# Nanobody variants against L-rhamnose mutarotase

Target, L-rhamnose mutarotase from Pseudomonadota: MKRFGFSIEVVNDAALEMYKEMHKQVPQEISGDKGALKKIGLQRMSIYLLPNNTLFMQIEANDDFDPLRDFTYALSLHPVVKEWDDKMHGKDNPLLRRSPNNNTELNWLRLEQVYDWSITEIANVS

Starting nanobody binder, numbered sequentially: DVQLVESGGGLVQPGGSLRLSCAASESISSLNIVAWYRQGPGEQRELVAVITSDGSAKYADSVKGRFTISRDNAKNMVYLLMSNLRPEDTAVYYCNRPRDGPWGQGTQVTVSS

The two are predicted to dock like this:
Amino acid sequence: MKRFGFSIEVVNDAALEMYKEMHKQVPQEISGDKGALKKIGLQRMSIYLLPNNTLFMQIEANDDFDPLRDFTYALSLHPVVKEWDDKMHGKDNPLLRRSPNNNTELNWLRLEQVYDWSITEIANVS
Amino acid sequence: DVQLVESGGGLVQPGGSLRLSCAASESISSLNIVAWYRQGPGEQRELVAVITSDGSAKYADSVKGRFTISRDNAKNMVYLLMSNLRPEDTAVYYCNRPRDGPWGQGTQVTVSS
């Protein structure tokens, strides 16, 4: 099980409201039992709103998961996934701010993990 | 700005092989991810394979086991080795950086008996 943290800015308050609205009904082709998130090996995705229109995303994924590779691959799994990604990150009025230092990568800034504790690790130590 | 130019396409019989080349105008070592896409007649462009700078690759299900993506940073090249080609692989093939434009002219692959 791998864990990753990311941050990104929402472009403005209107984009934030649209972002929240869209996440009330994420398409089945993304989040469903046969959707892209499950197919690429995600186990959990949580997104939190921070001050200053900033989002924090934490994911848990299978041990072979690579965020850049696998989120890019996800775009090929169904047209709905690509359409969603274009709304979030595309060229035409995206909801999320494009990072100037993210050379065609995820756009989400990958964060340094500074602490990791889980009840599972305690149960596995004998 | 790194420009990517496709080449190596052609006419091939079913079961045949081709190697497509993607030449970079500048050092490719700064490109963290490169992908091959294809667009068949009347179809939307689709991702075929993706490779990261450390060589990690992933493939669309339709080509898994038949196609191999690789990169040679010293030569500023990315390759797509296509084996056991089928008529449904007929398409214009493009290499690009994901989420980035513009698209090149592509290289035509035609698989026909």

All structures and outcomes here are computational predictions, not measurements.

## Asn32 to His, Lys58 to Arg

What is the effect of these substitutions on binding?

Prediction: Positive.

In CDR1, His32 trades a hydrogen bond to target Glu105 for one to the Asn103 backbone. In CDR2, Arg58 keeps lysine's salt bridge to target Asp70 and also reaches Ile40 and the Lys39 backbone. Arginine's broad, donor-rich tip may suit this site, though either substitution could be responsible. This variant becomes the running best.

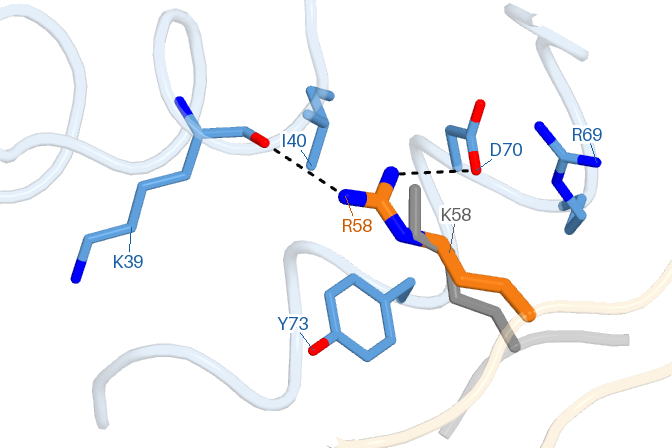
Lys58 to Arg, with the old side chain gray, the new one orange, and target Lys39, Ile40, Arg69, Asp70 and Tyr73 blue. In every panel, a dashed line is a polar contact in that particular model; the description keeps to bonds found in a majority of the models.

## Leu31 to Asn, His32 to Leu, Ile33 to Tyr

How do these CDR1 substitutions alter recognition of the target?

Prediction: Recognition worsens.

Asn31 and Leu32 make no lasting contact, so the hydrogen bond to target Asn103 disappears. The bulkier Tyr33 hydrogen-bonds to target Asp66 but leaves Thr72. The binder shifts, and its Arg58 loses target Lys39 and Ile40, suggesting that the new contacts displace more useful ones.

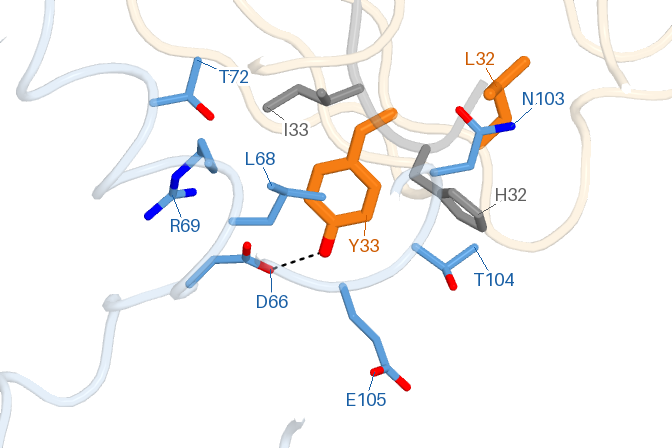
Ile33 to Tyr and His32 to Leu, with target Asp66, Leu68, Thr72, Asn103 and Glu105.

## Arg58 to Trp, Tyr59 to Trp

What do these CDR2 substitutions do to affinity?

Prediction: They lower it sharply.

No reliable binding pose emerges. Binder Tyr59 only grazed target Tyr73, so the likelier cause is position 58, where neutral tryptophan cannot form a salt bridge with target Asp70.

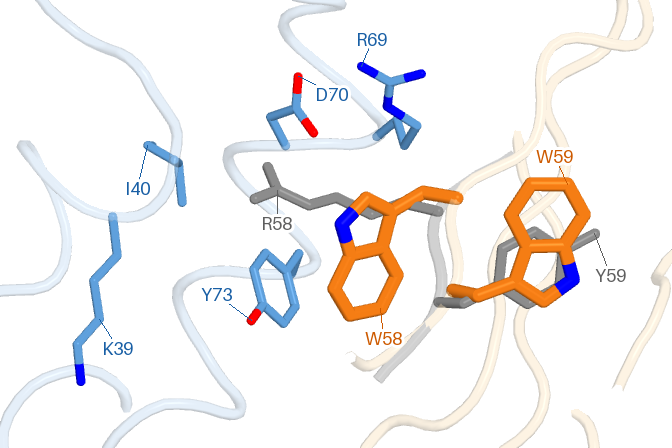
Arg58 to Trp and Tyr59 to Trp, with target Lys39, Asp70 and Tyr73.

## His32 to Phe, Val50 to Thr, Thr52 to Arg

Are these substitutions tolerated without loss of affinity?

Prediction: No, much affinity is lost.

The binder cannot be placed with confidence. Its Val50 and Thr52 lay beside target Arg69, which might repel an arginine at 52. Phe32 also lacks histidine's hydrogen-bonding groups.

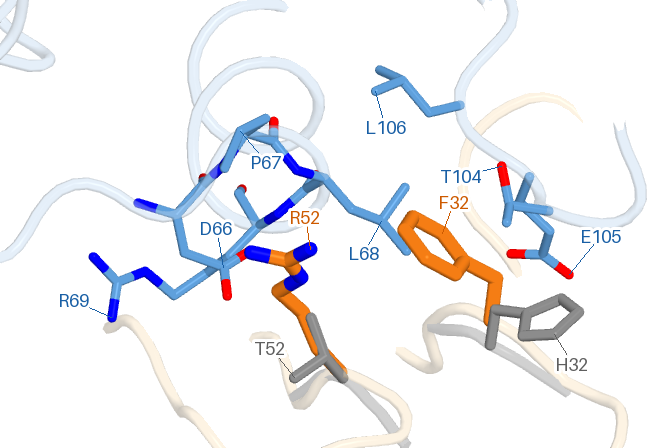
Thr52 to Arg and His32 to Phe, overlaid on the earlier pose, with target Leu68, Arg69 and Glu105.

## Arg58 to Tyr, Arg97 to Tyr

Up, down, or flat: binding after these substitutions?

Prediction: Far down.

The pose becomes uncertain. Binder Arg58 paired with target Asp70, and Arg97, in CDR3, with target Glu105. Uncharged tyrosine can replace neither salt bridge, which may explain the drop.

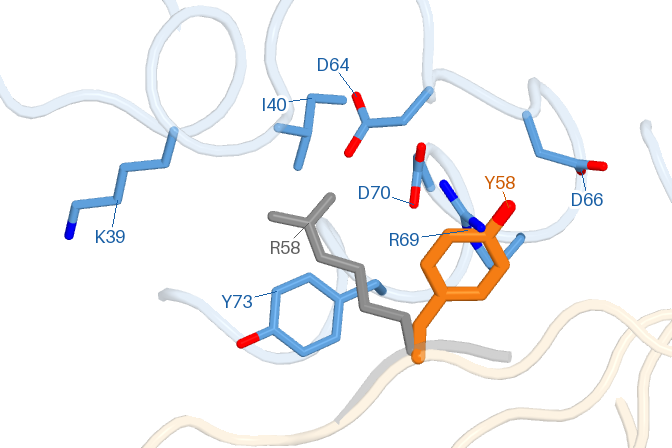
Arg58 to Tyr, overlaid on the earlier pose, with target Lys39, Arg69, Asp70 and Tyr73.

## Tyr59 to Trp, Arg97 to Glu

Is this variant worth pursuing for binding?

Prediction: No, it binds worse.

Binder Trp59, like the tyrosine, only brushes target Tyr73. Glu97 puts a negative charge beside target Glu105, so turning attraction into repulsion is the probable cost.

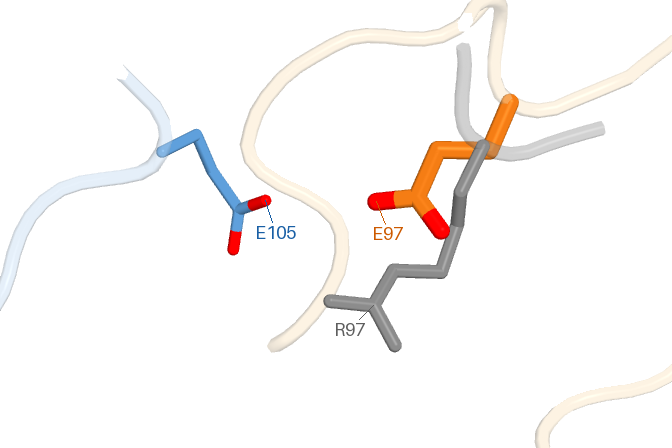
Arg97 to Glu, with target Glu105.

## Ala57 to Asp, Arg97 to Leu

How do these substitutions affect binding?

Prediction: Positively.

Leu97 gives up the salt bridge to target Glu105 and rests against Asn103. Binder His32 now hydrogen-bonds to Glu105, while Ile33 and Arg99 gain contact with target Thr104 and Asn102, respectively. A closer fit along this target loop may outweigh the lost charge pair. Asp57 lacks alanine's backbone hydrogen bond to target Arg69, although its charge could complement that residue. Both substitutions join the running best.

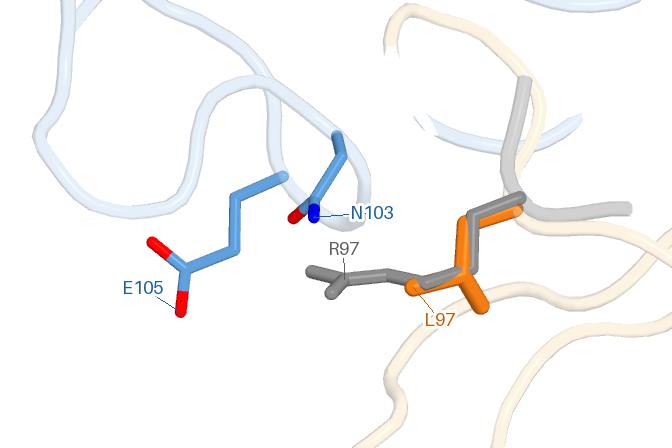
Arg97 to Leu, with target Asn103 and Glu105.

## Arg58 to Asn, Asp100 to Lys

How does recognition change with these substitutions?

Prediction: It worsens.

Binder Asp100, in CDR3, had a salt bridge to target Arg98 and a hydrogen bond to Asn102; lysine keeps neither. The binder adopts another pose, with Asn58 far from its old partners and against target Ala14, Met18 and Lys87. Both original charges may help set the orientation.

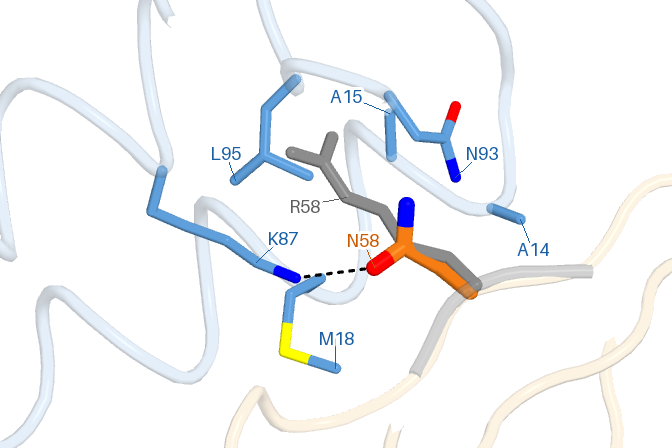
Arg58 to Asn, with the old binder overlaid on the new pose beside target Ala14, Met18 and Lys87.

## Asp57 to Ile, Arg58 to Gly

What happens to affinity with these CDR2 substitutions?

Prediction: It falls steeply.

No convincing pose remains. Binder Asp57 made little contact, so the larger loss is probably Arg58: glycine has no side chain to reach target Asp70 or lie against Ile40 and Tyr73.

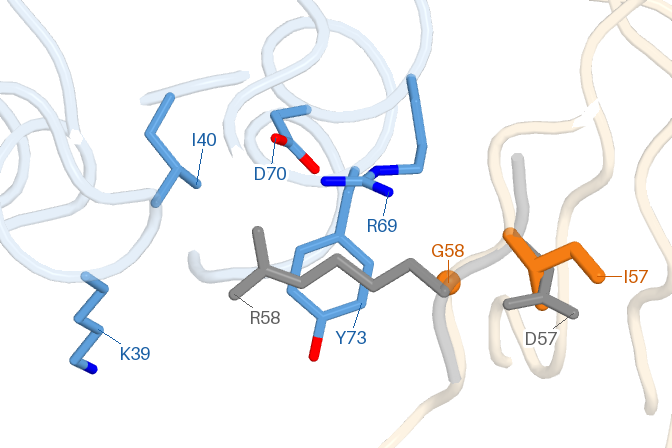
Arg58 to Gly and Asp57 to Ile, overlaid on the earlier pose, with target Ile40, Arg69, Asp70 and Tyr73.

## Pro98 to Trp, Asp100 to Tyr

Does the binder tolerate these CDR3 substitutions?

Prediction: No, it loses a great deal of affinity.

Its placement is unreliable. Tryptophan may be too large where binder Pro98 met target Thr72, and Tyr100 lacks the charge to pair with target Arg98.

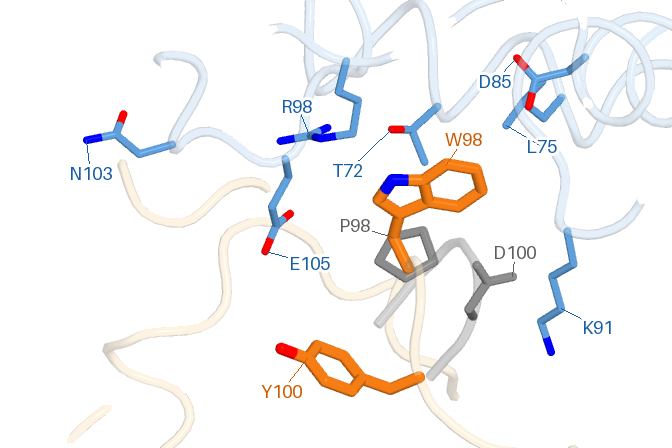
Pro98 to Trp and Asp100 to Tyr, with target Thr72, Lys91 and Arg98.

## Ile33 to Val, Val50 to Ile, Thr52 to Gly

Is binding up, down, or flat after these substitutions?

Prediction: Down, by a wide margin.

The shorter Val33 loses target Thr72 and Thr104, Ile50 reaches Thr72 and Tyr73, and Gly52 scarcely meets Arg69. Binder His32 and Arg58 also lose hydrogen bonds. Redistributing bulk here seems to unsettle the surrounding interface.

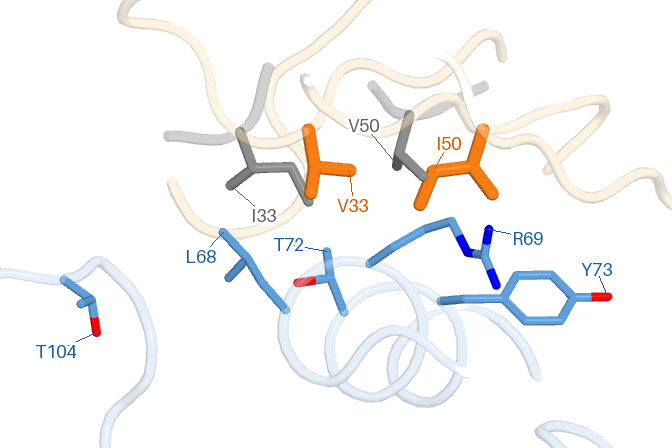
Ile33 to Val and Val50 to Ile, with target Leu68, Thr72, Tyr73 and Thr104.

## Ile33 to Thr, Pro98 to His

Does this variant merit pursuing?

Prediction: No, it binds much worse.

Thr33 retains only target Leu68 of isoleucine's three partners. His98 leaves target Thr72 for Leu68 and Asn103, and binder Arg99 and Asp100 lose target Asn102. Both new side chains are more polar and may fit poorly around Leu68 and Thr72.

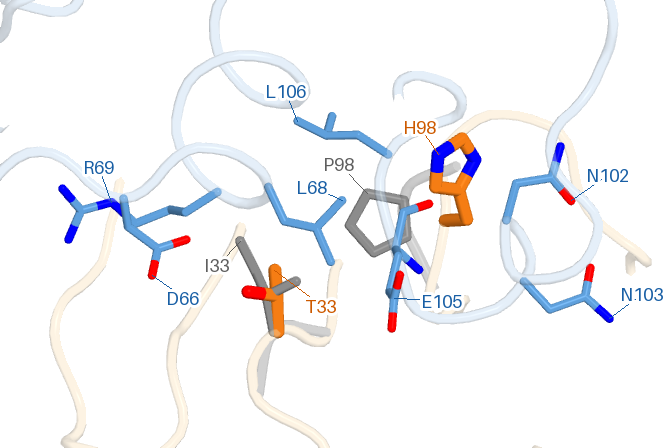
Pro98 to His and Ile33 to Thr, with the old binder overlaid on the new pose beside target Leu68, Asn102 and Asn103.

## His32 to Tyr, Ile33 to Arg, Leu97 to Lys

What is the effect of these substitutions on binding?

Prediction: Strongly negative.

No dependable pose is found. The old side chains all lay against the target's Asn103–Glu105 stretch. Arg33 is a plausible culprit, bringing a long, charged group to the spot isoleucine filled beside target Leu68, near Arg69.

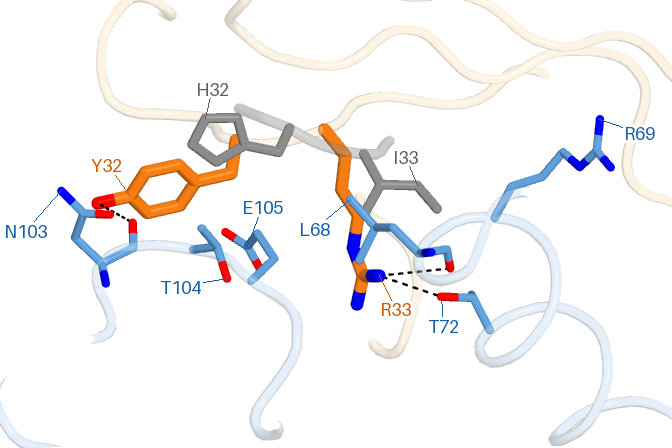
Ile33 to Arg and His32 to Tyr, with target Leu68, Arg69, Thr104 and Glu105.

## His32 to Phe, Leu97 to Arg

How do these substitutions alter the way the binder recognises the target?

Prediction: Recognition worsens.

Phe32 still lies against target Thr104 and Glu105 but cannot hydrogen-bond. Arg97 leaves target Asn103 without recovering its earlier salt bridge to Glu105. Binder Asp100 also loses its bridge to target Arg98, suggesting a looser grip along the loop.

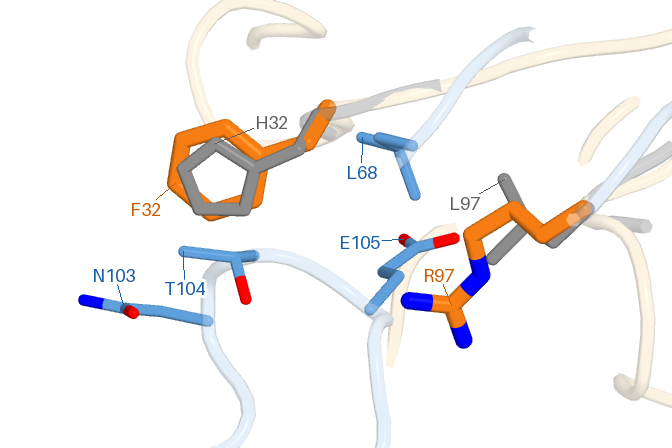
His32 to Phe and Leu97 to Arg, with target Asn103, Thr104 and Glu105.

## Leu31 to Lys, Ser56 to Gly

What do these substitutions do to the binder's affinity?

Prediction: They lower it greatly.

The pose is no longer well defined. Binder Leu31 hardly contacted target Thr104, whereas Ser56, in CDR2, hydrogen-bonded to target Arg69. Losing that hydroxyl may matter more, though it is not tested alone.

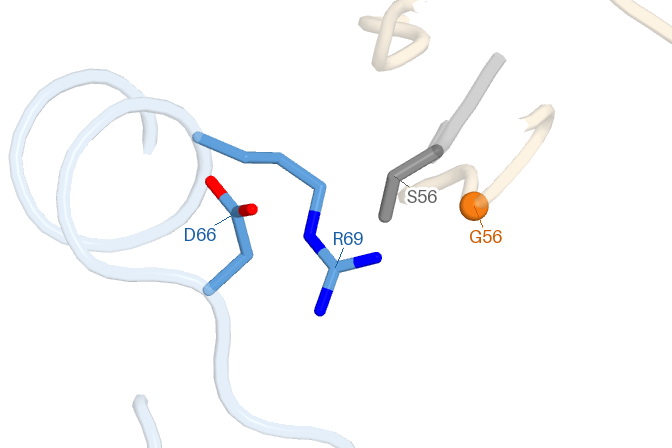
Ser56 to Gly, with target Asp66 and Arg69.

## His32 to Asn, Pro98 to Leu, Gly101 to Ala

Are these substitutions tolerated without loss of affinity?

Prediction: Yes, and affinity even improves.

Asn32 keeps the hydrogen bond to target Glu105 and adds a backbone one with Thr104. Leu98 preserves the contact with target Thr72, and both it and binder Arg99 now form backbone-to-backbone hydrogen bonds with target Asn103. Replacing proline frees a backbone NH, which may enable this pairing. Ala101 has no persistent contact. All three enter the running best, their separate contributions unresolved.

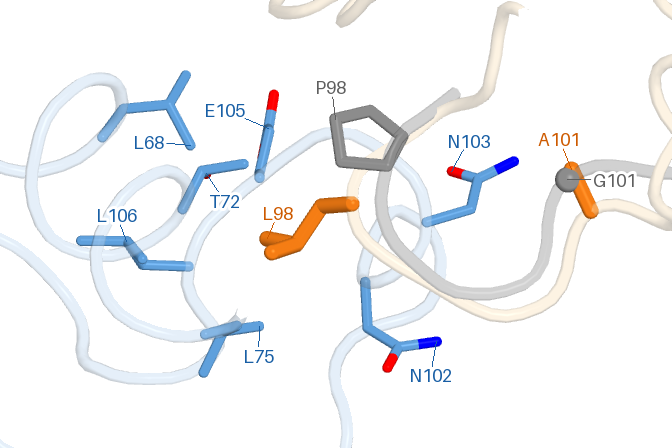
Pro98 to Leu and Gly101 to Ala, with target Thr72, Asn102 and Asn103.

## Ser56 to Asn, Asp57 to Ser

Up, down, or flat: binding after these CDR2 substitutions?

Prediction: Steeply down.

No trustworthy pose results. In the running best, both binder residues hydrogen-bond to target Arg69, Asp57 through its backbone. Asparagine may not match serine's short reach, and Ser57 removes a potentially helpful negative charge.

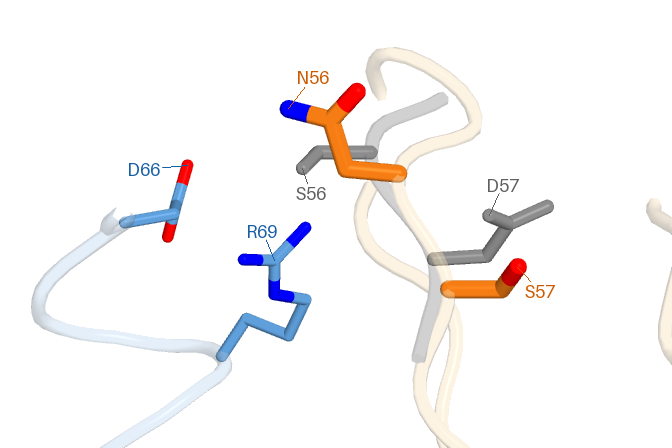
Ser56 to Asn and Asp57 to Ser, with target Asp66 and Arg69.

## The final design and the target's preferences

The best design overall is: DVQLVESGGGLVQPGGSLRLSCAASESISSLNIVAWYRQGPGEQRELVAVITSDGSDRYADSVKGRFTISRDNAKNMVYLLMSNLRPEDTAVYYCNLLRDAPWGQGTQVTVSS

It carries Ala57 to Asp, Lys58 to Arg, Arg97 to Leu, Pro98 to Leu and Gly101 to Ala, with position 32 back at asparagine. It is predicted to bind far better than the starting nanobody, with a confidently modelled interface.

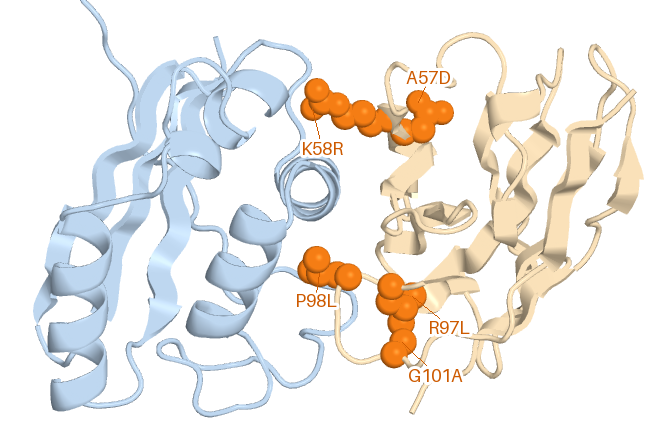
The final complex, with the target pale blue, the binder pale orange and side chains that differ from the start as orange spheres.

Because substitutions came in groups, preferences at single positions are inferences. In CDR2, the predictions favor Arg58, which pairs with target Asp70 and hydrogen-bonds to the Lys39 and Ile40 backbone; every variant replacing that arginine fares worse. They also favor small polar or acidic binder residues around target Arg69: Thr52, Ser56 and Asp57.

In CDR1, they favor a compact hydrogen-bonding residue at 32, facing target Glu105, and isoleucine at 33, against target Leu68, Thr72 and Thr104. In CDR3, they favor leucines at 97 and 98 along target Asn103, with a free backbone NH at 98, and Asp100 opposite target Arg98. Binder Arg99, never varied, pairs with target Asp85.

The predictions argue against aromatic residues at binder positions 58 and 98, smaller or bulkier replacements for Ile33, a negative charge at 97 and a positive charge at 52 or 100.